# A nanobody against a divalent cation tolerance protein

A phenylalanine, set in a loop just after two lysines, is the landmark of this site on the divalent cation tolerance protein from Parvularculaceae. Around it lie a helix bearing both acidic and basic side chains and a glycine-rich stretch near the end of the chain.

Target sequence: MTSIIFLYATAPDFETARKIAAALVEKKFAACVNILGGSTSIYRWRGAVETAEEITFIVKTHEGAASSARDLILRLHPYETPCVAALRVDPGASNAAFLDWIRAESGGAPGP

Starting nanobody: EVQLVESGGGLVQAGGSLRLSCVASGITIKDDLSAWYRQPPGNERDWVATIYEEGTHYADSVKGRFTVSRDNAKNTLYLQMNSLEPEDTATYYCWDNENQIWGQGTLVTVSS

A model of the two together, with the target as the first chain:
Amino acid sequence: MTSIIFLYATAPDFETARKIAAALVEKKFAACVNILGGSTSIYRWRGAVETAEEITFIVKTHEGAASSARDLILRLHPYETPCVAALRVDPGASNAAFLDWIRAESGGAPGP
Amino acid sequence: EVQLVESGGGLVQAGGSLRLSCVASGITIKDDLSAWYRQPPGNERDWVATIYEEGTHYADSVKGRFTVSRDNAKNTLYLQMNSLEPEDTATYYCWDNENQIWGQGTLVTVSS
């Protein structure tokens, strides 16, 4: 079975996150995208600590589509170096039926 | 009729090479995420390689040995397999993500 990947990502605003999420689901690169409420980012940039309000979203996909999903996010994202990080989902600790649904809706290999 | 037809499988000695082809008809694949999967005897179908636009991505087990490519004029997906090992023995399937269809598979057998 293909491994399940969650892409953890941020966008500068809700409209950007919605545009990216719609593109991913429409292309079937992801089964769904959770767009969370706003998040406050505290980070170091060019020697200073800065604060920004961002929108976090989580892309639910699989290893066969994850890198292409990342590339689509990068293309649609207004930032030069946006946050997009892959998190591998542990199948043994997860609900198997939910992982199967992600595969079915994002083009992962179905089980026999 | 929409279909994907794989070819190029066969018996090959370890260390050898094969090139698989997947001809698409009834759809145009140039803007799609296309992938190769493989199913070893008695096992589940595993992801091998993905191409979307100019981006290619590979499972760790095949990196550096396999290359996925596409000829858009011929509507054909390819998998070049070099330095083949017995564990590469499987039925290889091509996949078109946009249309959610599989080919019927081509058997690759790598003998030691």

Every verdict on binding here, like every structure, comes from computation rather than measurement. Residues are numbered sequentially along each chain, not by an antibody scheme.

Each step makes several swaps in the parent, the best binder so far, and they carry forward only if the variant replaces it. Swaps are always in the binder, whose recognition loops are CDR1, CDR2 and CDR3. Target residues are identified as such.

## CDR2 and the surface around target F29

Q: What do T50V and Y52N in CDR2 do together with W95H in CDR3?

A: They are predicted to weaken binding greatly. In the parent, T50 and W95 hydrogen-bond to the backbone of target G64 and G107, respectively, while Y52 rests against target K27, F29 and S68. Valine lacks threonine's hydroxyl, and the other swaps shrink large aromatic side chains. Any of these losses could matter, but the variant cannot be placed reliably.

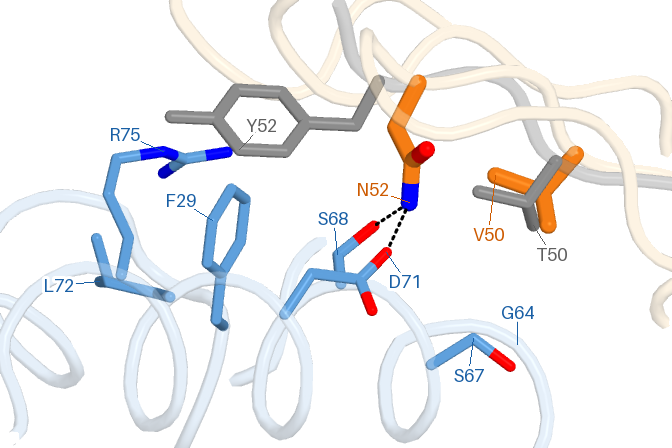
Y52N and T50V, with old side chains in gray, new ones in orange and target residues, including F29, G64 and S68, in blue. Each close-up shows one of several predicted models, with close polar atoms joined by dashes; the text goes by what most predictions agree on, which may be fewer bonds.

Q: How does the binder fare with T50Q, Y52H and, in CDR3, Q100E?

A: Predicted affinity is far lower, so the starting design remains the parent. Q100 lies against target K28, where a negative charge might seem welcome. Any benefit may be outweighed by a smaller ring at 52 or a longer side chain at 50, though the model is too uncertain to show new contacts.

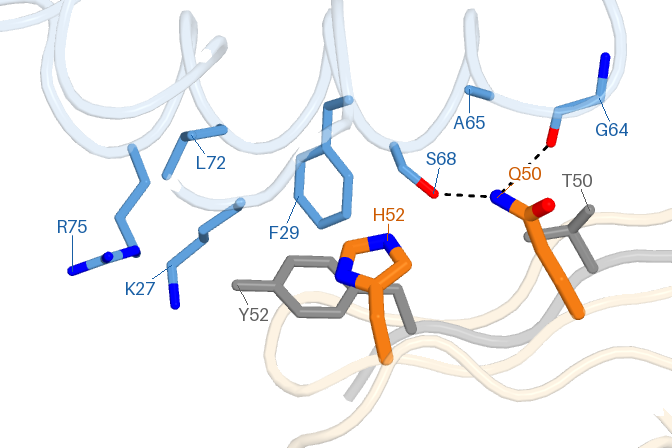
Y52H and T50Q near target K27, F29, G64 and S68.

Q: What follows from L33Y in CDR1, combined with Y52W and H57A in CDR2?

A: The modelled interaction gets stronger, and this variant becomes the parent. Y33 keeps leucine's contacts with target F29 and A65, adds target S68, and hydrogen-bonds to the backbone of target S106. W52 lies along the target helix at S67, S68 and D71, supplying a hydrogen bond to D71 as H57 did before. The small A57 only grazes target S67.

Elsewhere, binder D32 meets target F29, and binder E54 comes close to the like-charged target D71. CDR3 loses its salt bridge to target K27 and its hydrogen bonds to target K28. The larger rings plausibly repay those losses by combining packing with hydrogen bonding, but no single swap can be credited.

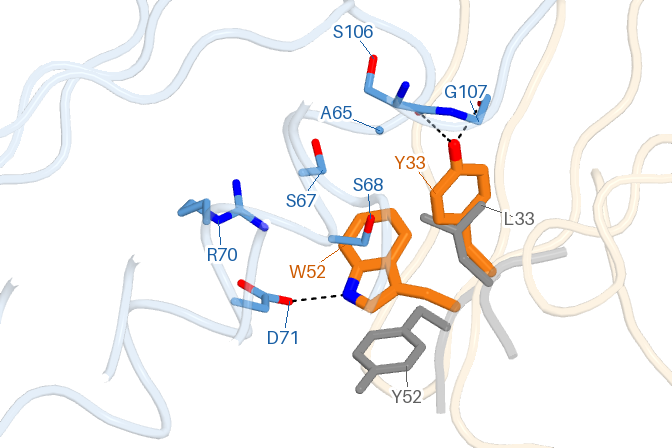
L33Y and Y52W with target A65, S67, S68, D71 and S106.

## CDR1 and the target's lysine pair

Q: What is the effect of D32S, A57I and N97E?

A: This step is expected to hurt badly, and it yields no dependable binding geometry. The parent's D32 touches target F29, and N97 hydrogen-bonds to the backbone of target K27. Glutamate cannot donate a hydrogen bond as asparagine can, and isoleucine may crowd the helix at target S67.

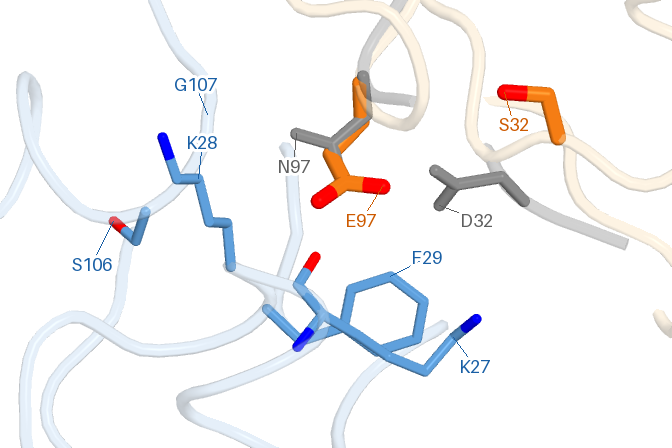
N97E and D32S, overlaid on the parent's pose, near target K27, K28 and F29.

Q: Where do D32Y, Y33R and A57V leave the design?

A: It is expected to be a much weaker binder. The swaps replace both CDR1 side chains that touch target F29 and add bulk beside target S67. With no trustworthy model of the complex, the contacts cannot say which change is responsible.

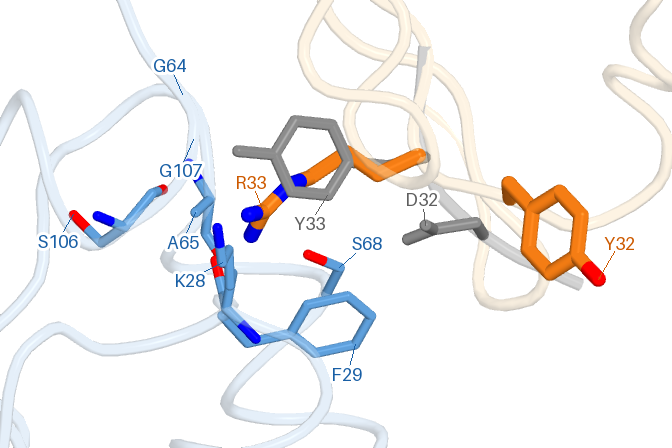
Y33R and D32Y, laid onto the parent's pose, beside target F29, A65 and S106.

Q: What happens when Y33R comes with the CDR2 swaps E53D and E54A?

A: Predicted affinity is higher, and all three swaps pass into a new parent. R33 still lies against target F29, A65 and S68, but now hydrogen-bonds to the backbone of target K28 and G107. Arginine suits such a spot, with a long stem for packing and a tip that donates to carbonyls.

D53 forms a salt bridge with target R75, which E53 hardly reached. A54 gives up its predecessor's bridge to that arginine but removes a negative charge beside target D71, probably easing repulsion. Since Y33R also appears in the previous step, its companions evidently matter.

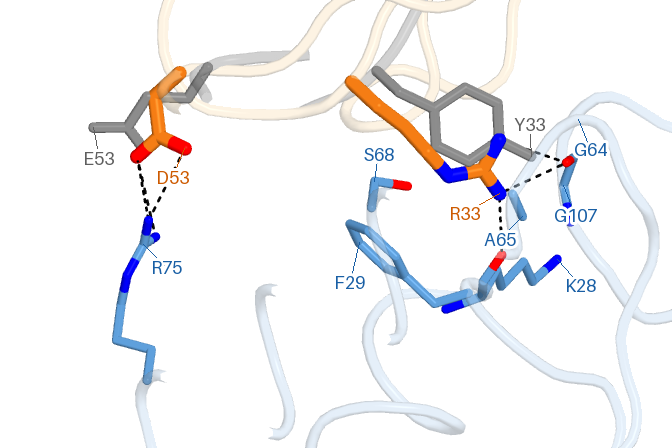
Y33R and E53D with target K28, F29, R75 and G107.

Q: How do D32N, R33G and N97G compare with this parent?

A: They are predicted to weaken binding sharply, leaving the binder's placement uncertain. Glycine has no side chain to reproduce R33's packing and hydrogen bonds or N97's link to target K27. Two new glycines may also loosen the loops.

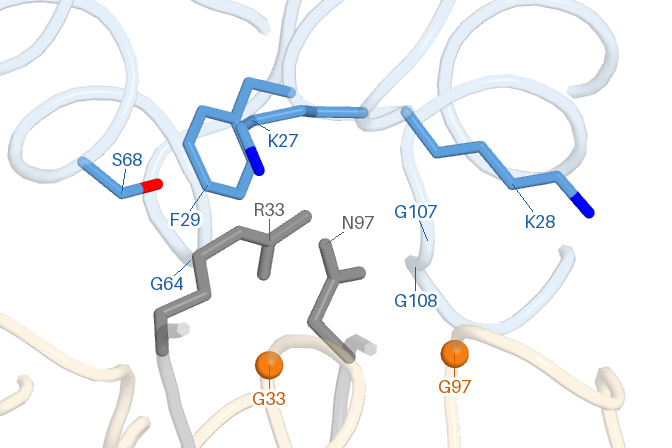
R33G and N97G near target K27, K28, F29 and G107.

## CDR2 and the target helix

Q: What comes of R33N, W52H and W95R?

A: The modelled interaction gets much weaker, with no settled arrangement. In the parent, R33 reaches the target backbone, W52 covers the helix, and W95 lies over target G107 and G108. Asparagine has less reach and histidine less surface, while arginine may fit the glycines less well than a broad ring.

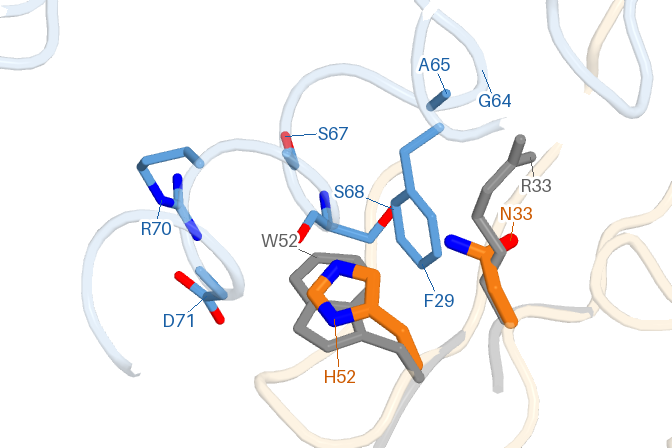
R33N and W52H, superimposed on the parent's pose, with target F29, S68 and D71.

Q: And if W52H is joined by D32V and T50L?

A: Predicted affinity falls far below the parent's. Leucine cannot make T50's side-chain hydrogen bond to target G64, and histidine probably covers less of target S67, S68 and D71. Both explanations are inferred from the parent, because the variant's contacts are unresolved.

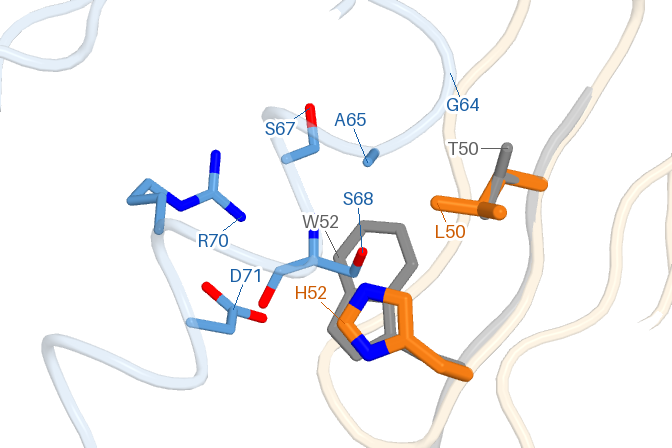
W52H and T50L, placed on the parent's pose, near target G64, S67, S68 and D71.

Q: What do the hydrophobic swaps R33L, W52F and N97L bring?

A: They are expected to hurt greatly, and no convincing complex emerges. Each new side chain can pack, but none can form the hydrogen bonds that the parent makes to target K28, G107, D71 and K27. This suggests that nonpolar bulk alone is a poor substitute here.

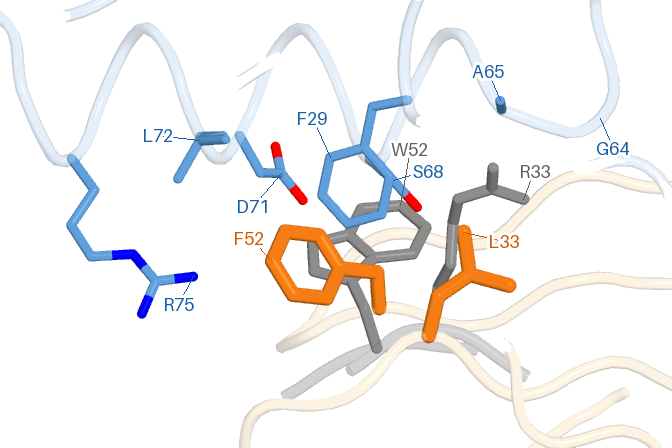
R33L and W52F beside target F29, A65, S68 and D71.

Q: How does the design respond to D32I, T50Y and D53S?

A: A far weaker binder is expected. Serine lacks the charge for D53's salt bridge to target R75, tyrosine may be too large beside target G64, and isoleucine changes the side chain facing target F29. The model is too unsure to separate these effects.

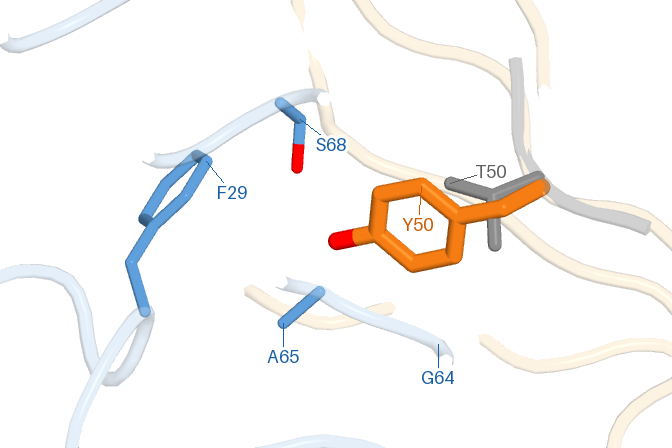
T50Y, overlaid on the parent's pose, with target G64, A65 and S68.

Q: What results from D32Y, T50S and A54V?

A: Binding is predicted to weaken greatly, although this time the contacts can be read. S50 keeps the hydrogen bond to target G64, and V54 meets target D71, but Y32 makes no lasting contact. Binder R33 trades its bonds to target K28 and G107 for one to target S106. Binder Y37 loses its bond to target G108, while W95 gains one to target G107. The cost may lie in this rearranged network, though the contacts hardly explain its size.

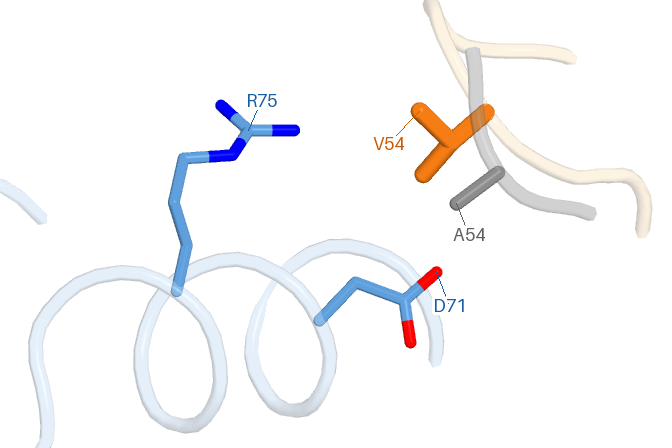
A54V with target D71 and R75.

## The target's glycines and neighbouring helix

Q: What is the result of D32Q, T50Q and W95I?

A: The modelled interaction becomes far weaker, and the binder's position is unclear. Glycines leave their backbone exposed, so target G107 and G108 offer a natural resting place for the flat ring of W95. Branched isoleucine may cover them poorly, but the other two swaps could share the blame.

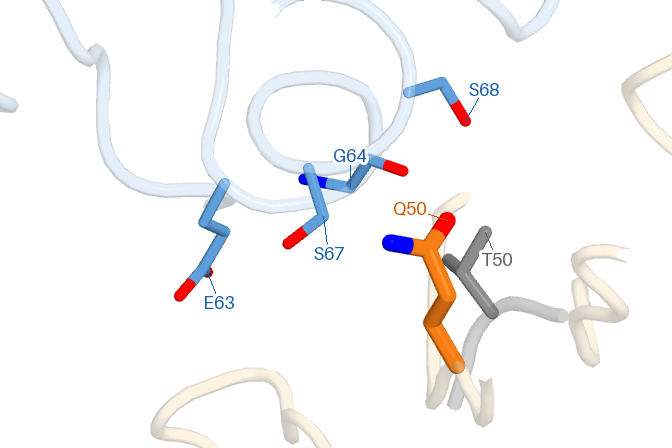
T50Q near target E63, G64, S67 and S68.

Q: What if T50Q is combined with D32H and Q100N?

A: Predicted affinity is lower than the parent's, though the drop is less severe. Q50 keeps the bond to target G64 and adds one to target S68, so a longer side chain can fit. However, H32 loses steady contact, N100 only brushes target K28, R33 loses its bond to target G107, and D53 approaches the like-charged target D71. The gains apparently do not cover these costs.

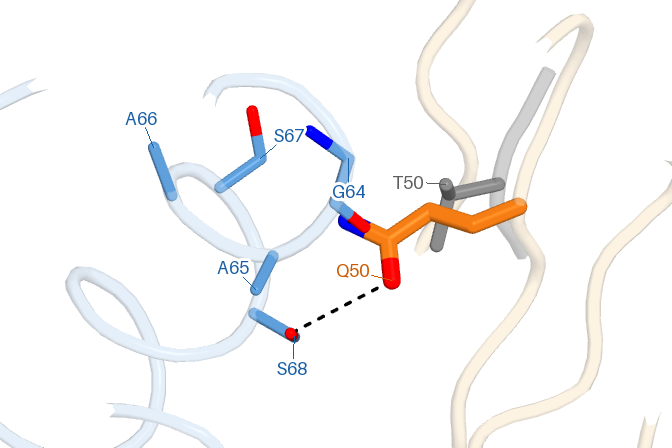
T50Q beside target G64, A65, S67 and S68.

Q: How do D32F, D53Q and W95H affect the interaction?

A: They are expected to hurt considerably, and the new contacts cannot be read with confidence. Phenylalanine might seem a good partner for target F29, but the same step removes the charge paired with target R75 and shrinks the ring over target G107 and G108.

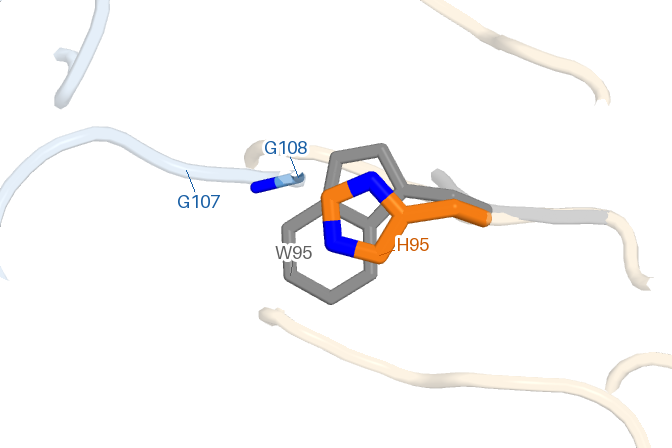
W95H, laid onto the parent's pose, with target G107 and G108.

Q: What happens with D32M, W52H and A57Q?

A: The variant is expected to bind much more weakly, so the parent stays. Histidine offers the target helix less surface than W52, glutamine adds length beside target S67, and methionine replaces the aspartate against target F29. Without a reliable structure, each remains only a possible cause.

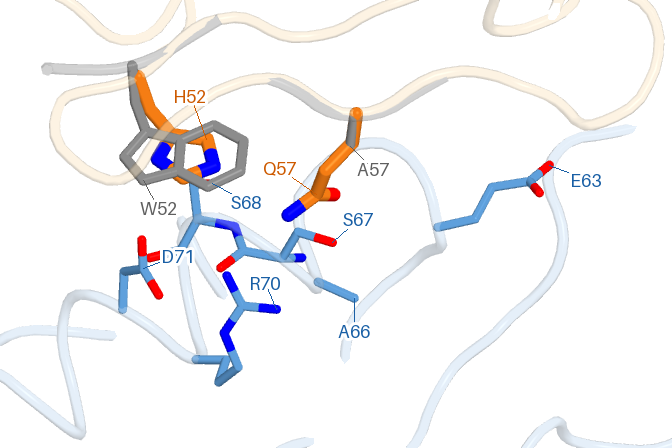
W52H and A57Q, superimposed on the parent's pose, near target S67, S68, R70 and D71.

## The whole interface

The best design comes from the sixth step and differs from the start by L33R, Y52W, E53D, E54A and H57A. Its interface is modelled with confidence, and its predicted affinity is far higher than that of the starting nanobody.

Final nanobody: EVQLVESGGGLVQAGGSLRLSCVASGITIKDDRSAWYRQPPGNERDWVATIWDAGTAYADSVKGRFTVSRDNAKNTLYLQMNSLEPEDTATYYCWDNENQIWGQGTLVTVSS

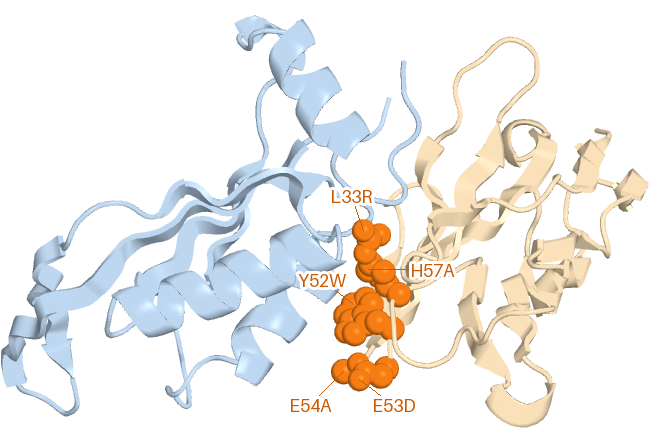
The final complex, with the target in pale blue, the binder in pale orange and side chains that differ from the start as orange spheres.

The predictions favor a binder that both packs against this site and hydrogen-bonds to its exposed backbone. At binder position 33, arginine does both, as does tyrosine in an earlier parent. Along the target helix, they favor tryptophan at 52, aspartate at 53 to pair with target R75, and small neutral residues at 54 and 57.

On the target's loops, they favor keeping the polar T50 and N97, which bond to the backbone of target G64 and K27. The binder's aromatic W95, with framework Y37 and W102, covers the target's glycine-rich stretch, while framework W47 lies on target E63 and G64. Binder D32 is also worth keeping against target F29: every variant that replaces it has lower predicted affinity, although it is never changed alone.

The predictions disfavor combinations that shrink the rings at 52 or 95, strip hydrogen-bonding groups from 33, 50 or 97, or remove the charge at 53. They also suggest keeping acidic side chains away from target D71. Because all swaps come in groups, these preferences apply most firmly to the combination as a whole.